The target is a bacterial protein of the DUF4411 family, and its site is a largely helical surface where hydrophobic side chains lie among many charged ones.

Target sequence: MDLREGPSTRIDLEEDVDVDLLRRVIEEGYARDLTDQEIEIIGRDPFLISHALKSPDQRCVVTAEISKPSKQRANRKVPDVCNDFGIRPMDSF

Starting antibody Fv: VH: EVQLVQSGPELKKPGASVKVSCKASGYTPTYSFMNWVRQAPGQGLEWMGWILYGTGATTYADDFKGRFVFSLDTSVSTAYLQISSLKAEDTAVYYCERFIISPNWGQGTLVTVSS VL: DIQVTQSPSSLSASVGDRVTITCITSTDIKYYTNWYQQKPGKVPKLLISGKGYLRPGVPSRFSGSGSGTDFTLTISSLQPEDVATYYCLQIDGSFFTFGQGTKVEIK

Predicted structure:
Amino acid sequence: MDLREGPSTRIDLEEDVDVDLLRRVIEEGYARDLTDQEIEIIGRDPFLISHALKSPDQRCVVTAEISKPSKQRANRKVPDVCNDFGIRPMDSF
Amino acid sequence: EVQLVQSGPELKKPGASVKVSCKASGYTPTYSFMNWVRQAPGQGLEWMGWILYGTGATTYADDFKGRFVFSLDTSVSTAYLQISSLKAEDTAVYYCERFIISPNWGQGTLVTVSS
Amino acid sequence: DIQVTQSPSSLSASVGDRVTITCITSTDIKYYTNWYQQKPGKVPKLLISGKGYLRPGVPSRFSGSGSGTDFTLTISSLQPEDVATYYCLQIDGSFFTFGQGTKVEIK
Repeated sequence: MDLREGPSTRIDLEEDVDVDLLRRVIEEGYARDLTDQEIEIIGRDPFLISHALKSPDQRCVVTAEISKPSKQRANRKVPDVCNDFGIRPMDSF
Repeated sequence: EVQLVQSGPELKKPGASVKVSCKASGYTPTYSFMNWVRQAPGQGLEWMGWILYGTGATTYADDFKGRFVFSLDTSVSTAYLQISSLKAEDTAVYYCERFIISPNWGQGTLVTVSS
Repeated sequence: DIQVTQSPSSLSASVGDRVTITCITSTDIKYYTNWYQQKPGKVPKLLISGKGYLRPGVPSRFSGSGSGTDFTLTISSLQPEDVATYYCLQIDGSFFTFGQGTKVEIK
């Protein structure tokens, strides 16, 4: 899963973390009461999505995950979470 | 229930160093944060900064840049606060705190610096 | 960085009174203000997180509100067990700032 700015520019995940955006992605995109096990399942996904959320018109998330809108909590797929925040998910093919 | 257990109280002389530990009793997720918070006797809470488990990235509040160093040993789910060149004004209770999902506070570690 | 002014610094009220504590920030806070309770001799406890979300097990007499630069913790009917010092915590990007604290006592 990658972060891109514009159609071809890959962005490193070394940017400073915006904790406000990160908490918004976790709480509104996944759940407000995730367990430690659920946090482990979602791993770094919320971090990447939060970096895209810094500039949602200019950034997208590249993922191999396939949308499954019925999944809930930590099982939500990256494309579905991105759509909640108006972030364009892109196929890695 | 995950608990944060901190190392015991420390009595130090000015100029010494101290290393406070904060151990999680269960698994710590790779991408989780640990805050460090100071409370001098009779005073309020003071945010010192955080460390991110997955990368070891740190952010320090301005007043805590320099003599204060956060570190991790992820193999034992333990975060550390090291304070060098101790001064009397470093006398305080030091807390570790998980923030984001399952917020938990360590019990605090009293560091006393006196001659 | 962020300056946070918490008021009042202390207050004394009767059981059943409505208590209001205010934090004002130097920078607009879009999303998150946390409120903590610290009873004498105890570790702090998170009462309210984010946009006023009451944490599990916290009595419903506690509420948080506000936006922009002004944020308020309200205790609708003060109880004896609410004697504590209360802190707001503001988050802006990667930086956190506690308010100075408000000591609440019973008359």

Numbering is sequential along each chain. The heavy chain covers target L22, I26, I39 and F47, the light chain meets target D20, R23, R24 and E28, and both touch target V19. All structures and binding outcomes here come from a predictive model, not from measurement.

Step 1 makes light-chain S49→T/D92→G. Framework S49 grazes target R23, and D92 in CDR-L3 has no lasting contact. In predicted binding, the pair leaves the binder about on par with the start. T49 only brushes target R23 and E27, and G92 stays uninvolved, so little seems gained or lost. Neither change is kept.

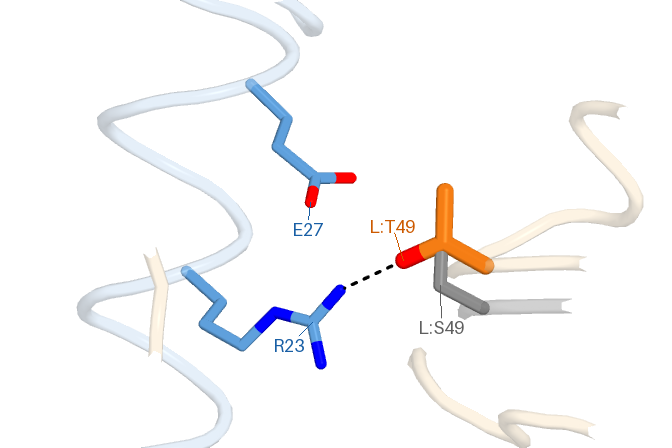
Light-chain S49→T beside target R23 and E27, with the old side chain gray, the new one orange and target residues blue. In every panel, a dashed line is a polar contact in that particular model; the text goes by what most predictions agree on, which may be fewer bonds.

Step 2 combines heavy-chain Y31→F with light-chain Y32→R/I91→N. Y31 rests against target G43, R44 and F47, Y32 against D20, R23 and R24, and I91 against V19 and D20. The mutant is expected to bind far less avidly than the start. No reliable pose emerges, so lost light-chain packing is only a possible cause.

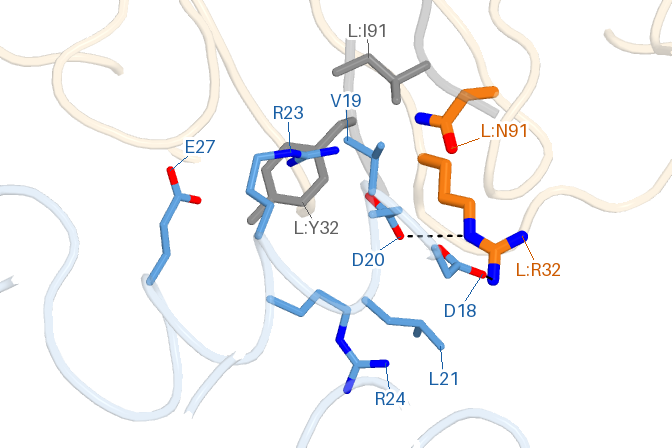
Light-chain Y32→R/I91→N near target V19, D20, R23 and R24.

Step 3 pairs heavy-chain Y31→E, at the contact with target R44 and F47, with light-chain G93→P, where the glycine backbone hydrogen-bonds to target V19. The modelled association is far weaker than at the start. The pose is uncertain, but proline lacks a backbone NH to donate, and glutamate is probably a poor substitute for a ring beside F47.

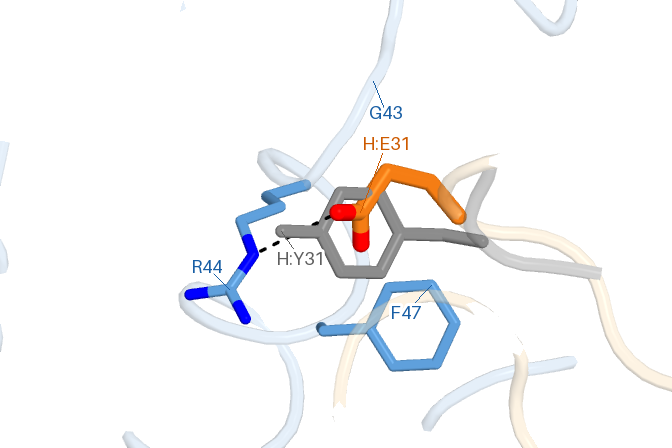
Heavy-chain Y31→E with target G43, R44 and F47.

Step 4 makes light-chain N34→F/G50→F, at two positions that skim target R23. With these changes, predicted affinity falls. Both rings lie against R23, and F50 also reaches target E27 and E28, but light-chain Y32 loses its packing on target R24. Added bulk in this charged patch may disturb a better existing fit.

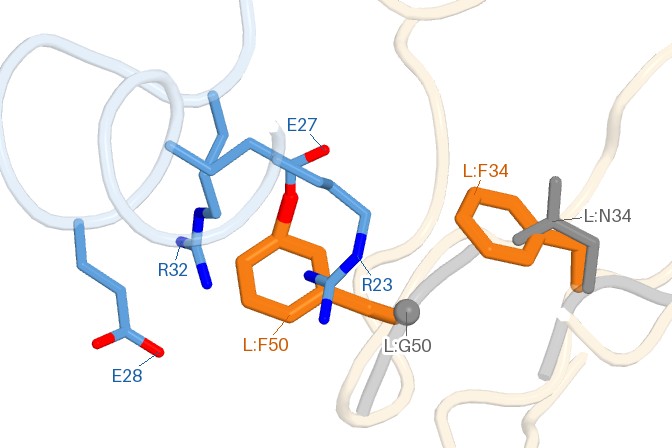
Light-chain N34→F/G50→F facing target R23, E27, E28 and R32.

Step 5 joins heavy-chain F33→D to light-chain F96→Y. F33 contacts target L22 and F47, while F96 contacts V19. The computed consequence is greatly weakened binding. There is no trustworthy pose to inspect, though burying a carboxylate against hydrophobic residues would plausibly be costly.

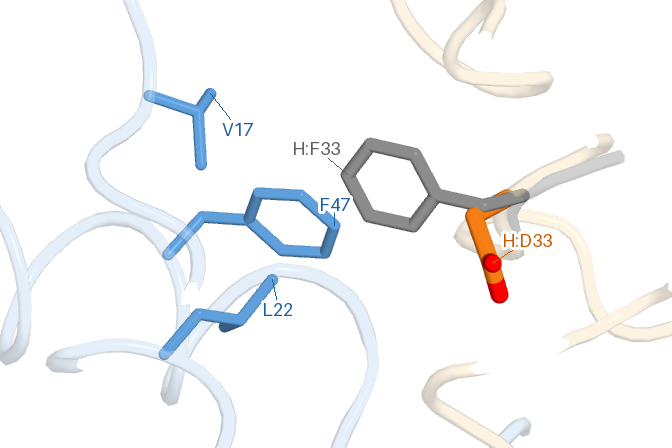
Heavy-chain F33→D near target V17, L22 and F47.

Step 6 makes light-chain I91→D/G93→Y, replacing the isoleucine against target V19 and D20 and the glycine bonded to the V19 backbone. The modelled complex seems more loosely bound. The pose shifts: D91 forms a salt bridge with target R23 but approaches the like-charged E27, and Y93 engages target D20, R23 and E28. These gains apparently do not repay the lost hold on V19, and the start remains the best design so far.

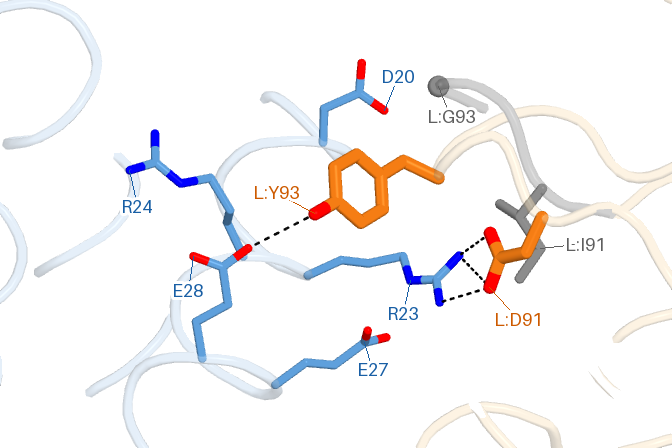
Light-chain I91→D/G93→Y near target D20, R23, E27 and E28, with the old binder overlaid on the new pose.

Step 7 makes heavy-chain Y27→W/F99→Y. Y27 in CDR-H1 touches and hydrogen-bonds to target E40, and F99 in CDR-H3 leans on V19. The pair is predicted to make the binder superior to the start. W27 spreads across target D36, Q37 and E40, whereas Y99 only grazes V19 and R23. The broader indole is a plausible reason, although neither change is tested alone. Both carry forward.

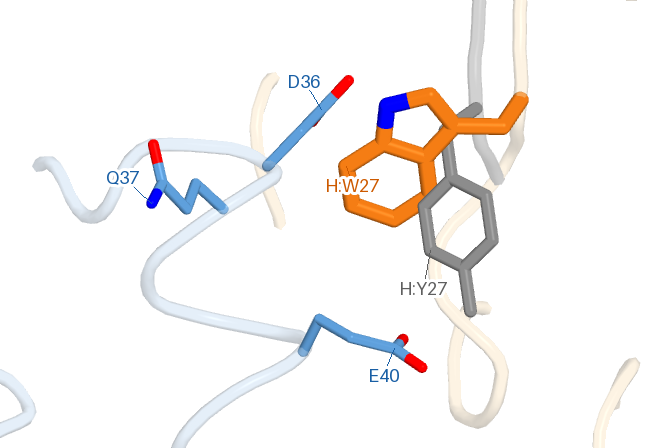
Heavy-chain Y27→W with target D36, Q37 and E40.

Step 8 makes heavy-chain S32→Y/A57→Q, at positions without stable target contacts. This mutant is expected to bind more avidly than the best design so far, and both changes stay. Y32 remains out of contact and Q57 lightly touches the target loop from E14 to V17. Meanwhile heavy-chain F33 lets go of target F47, and light-chain Y31 of target E28. The contacts do not clearly explain the gain.

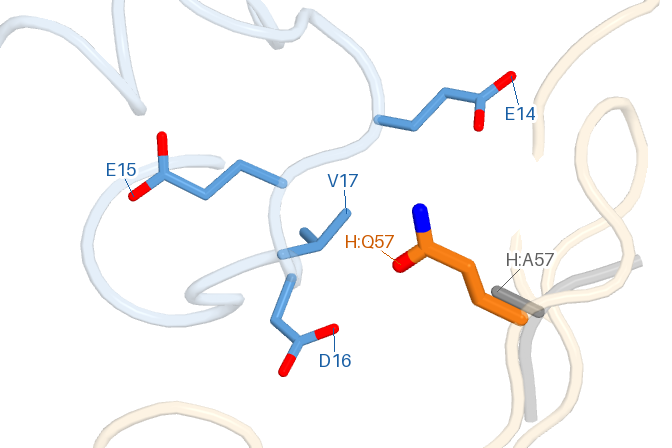
Heavy-chain A57→Q beside target E14, E15, D16 and V17.

Step 9 combines heavy-chain I101→V with light-chain Y32→R. I101 sits against target I26, D33 and L34, while Y32 lies along R23, R24 and E28 and hydrogen-bonds to E28. The predicted association is far weaker. V101 packs only on target I39, the new arginine keeps just a backbone hydrogen bond to R23, and light-chain I91 loses V19 and R23. Thinner packing in both chains is the likely cause.

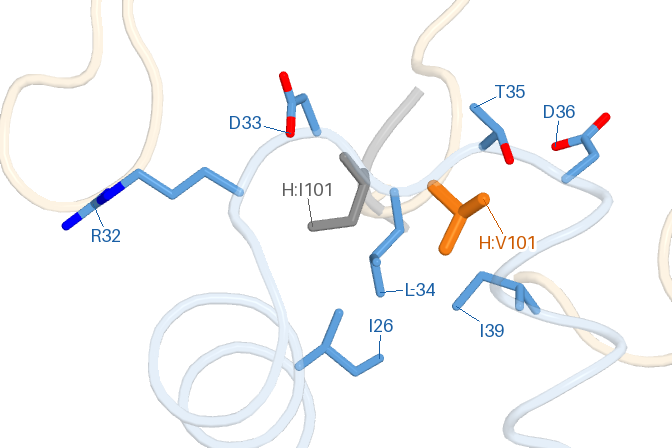
Heavy-chain I101→V among target I26, D33, L34 and I39.

Step 10 brings together heavy-chain M34→I/P103→V and light-chain K30→S. Only K30 has a steady contact, a salt bridge with target D20. With these changes, predicted affinity rises, and all three are kept. None of the new residues holds the target, so direct contacts offer no explanation, though an effect on loop shape is possible.

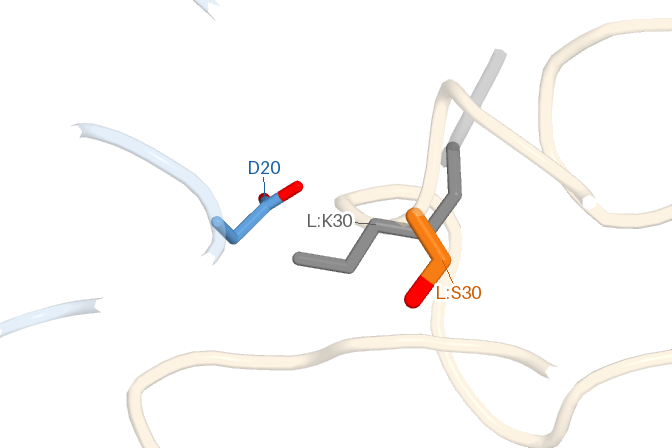
Light-chain K30→S near target D20.

Step 11 pairs heavy-chain W27→M with light-chain G93→F. W27 covers target D36, Q37 and E40, and G93 bonds to the backbone of V19 and D20. The computed consequence is weakened binding. F93 retains backbone bonds and adds packing on target D16 and D18, but M27 scarcely reaches E40 and heavy-chain P29 loses D36 and I39. The losses along that helix may outweigh the gains.

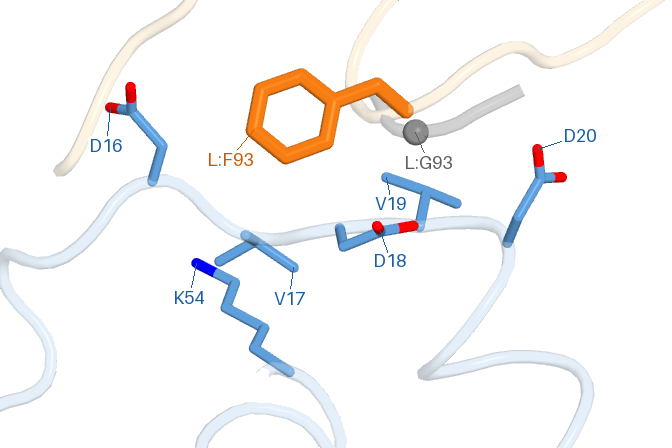
Light-chain G93→F beside target D16, D18, V19 and D20.

Step 12 makes heavy-chain Y31→F and light-chain Y53→R. The tyrosines rest on target R44 and F47, and on target R32, respectively. The modelled complex seems less tightly bound. F31 touches target G43 and R44 but no longer F47, while R53 keeps its packing and adds a hydrogen bond to the R32 backbone. Heavy-chain Q57 also loses target D16 and V17, so the cost may be spread over several contacts.

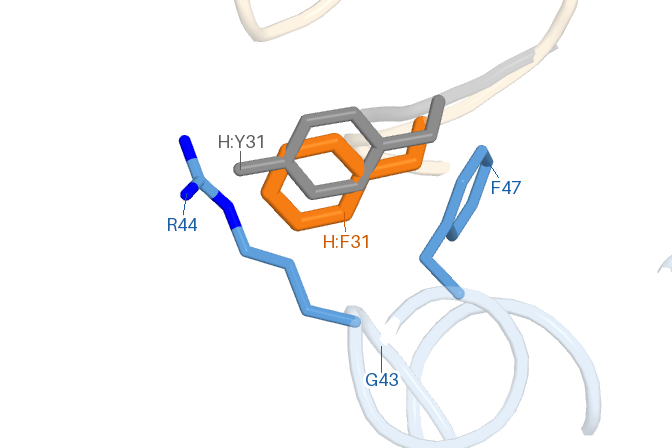
Heavy-chain Y31→F with target G43, R44 and F47.

Step 13 combines heavy-chain T30→Y with light-chain Y32→W/G93→K. The old residues hydrogen-bond to the target: T30 to E40, Y32 to R23 and E28, and G93 to V19 and D20. In predicted binding, the result is far inferior to the best design so far. Y30 finds target R44, but W32 has no steady contact and K93 merely brushes D20. Losing those hydrogen bonds together probably matters.

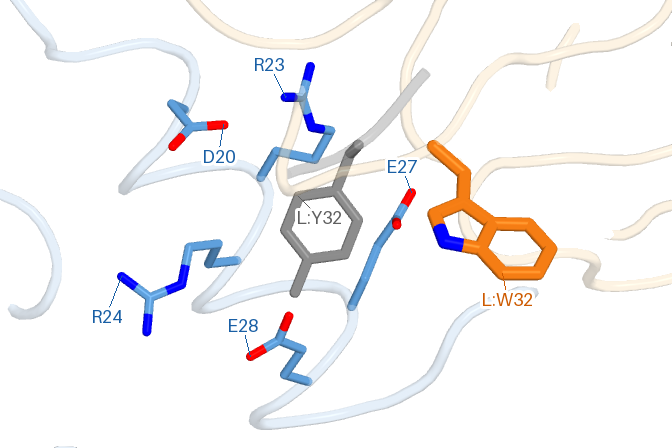
Light-chain Y32→W near target D20, R23, R24 and E28.

Step 14 makes light-chain I29→N/K51→R/D92→Y. The I29 backbone bonds to target R24, K51 forms a salt bridge with E28, and D92 grazes D20. The mutant is expected to bind about as well as the best design so far, and is not kept. R51 preserves the salt bridge, N29 and Y92 touch the target only lightly, and light-chain Y31 gains target E27, so small effects may cancel.

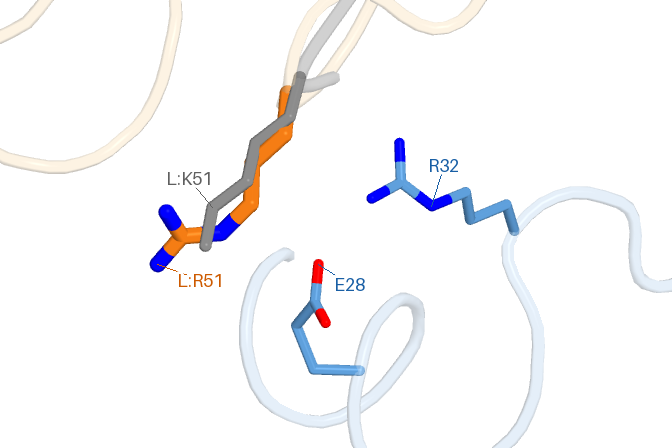
Light-chain K51→R beside target E28 and R32.

Step 15 joins heavy-chain Y31→Q/R98→E to light-chain Y53→K. Y31 contacts target R44 and F47, R98 forms a salt bridge with D36, and Y53 lies on R32. The predicted association is far weaker. No dependable pose results, but an acid facing D36 would likely be repelled, and two aromatic contacts are removed as well.

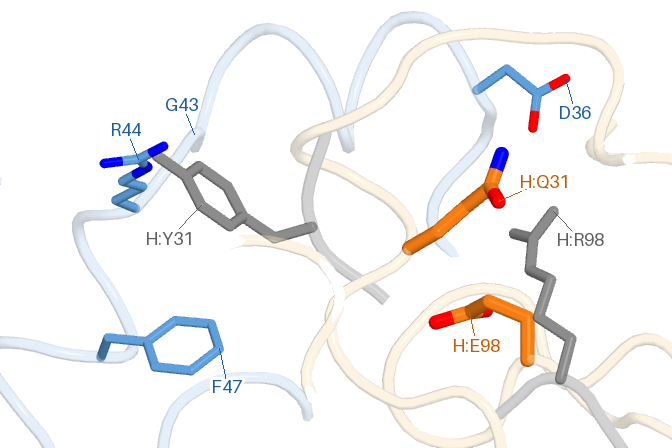
Heavy-chain Y31→Q/R98→E with target D36, G43, R44 and F47.

The best design overall comes from step 10 and is predicted to bind far better than the start, with a confidently modelled interface. It carries heavy-chain Y27→W/S32→Y/M34→I/A57→Q/F99→Y/P103→V and light-chain K30→S.

Final design: VH: EVQLVQSGPELKKPGASVKVSCKASGWTPTYYFINWVRQAPGQGLEWMGWILYGTGQTTYADDFKGRFVFSLDTSVSTAYLQISSLKAEDTAVYYCERYIISVNWGQGTLVTVSS VL: DIQVTQSPSSLSASVGDRVTITCITSTDISYYTNWYQQKPGKVPKLLISGKGYLRPGVPSRFSGSGSGTDFTLTISSLQPEDVATYYCLQIDGSFFTFGQGTKVEIK

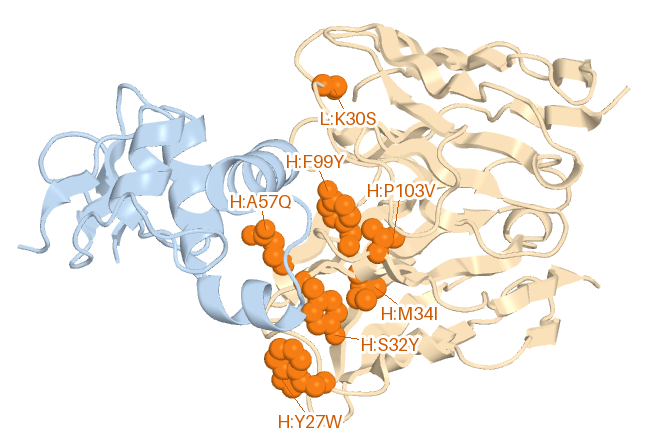
The whole final complex, with the target pale blue, the binder pale orange and side chains that differ from the start as orange spheres.

The predictions favor hydrophobic cover over target V19, L22 and I26, supplied by heavy-chain F33, W50, Y99, I100 and I101 and light-chain I91 and F96. In the heavy chain, they also favor a broad aromatic at position 27 over target D36 to E40, tyrosine at 31 against R44 and F47, and a positive charge at 98 facing D36. Glutamine at 57 bonds to the target backbone at E15 and V17 in the final model. In the light chain, they favor tyrosine at 32 along target R23, R24 and E28, and glycine at 93 for backbone pairing with V19 and D20. Either lysine or arginine at 51 can meet E28.

They disfavor acids at hydrophobic contacts, charge reversal opposite target D36, added rings at light-chain 34 and 50 together, and replacement of heavy-chain Y31 or light-chain Y32 or G93. Every step combines changes, so each single-position preference remains an inference.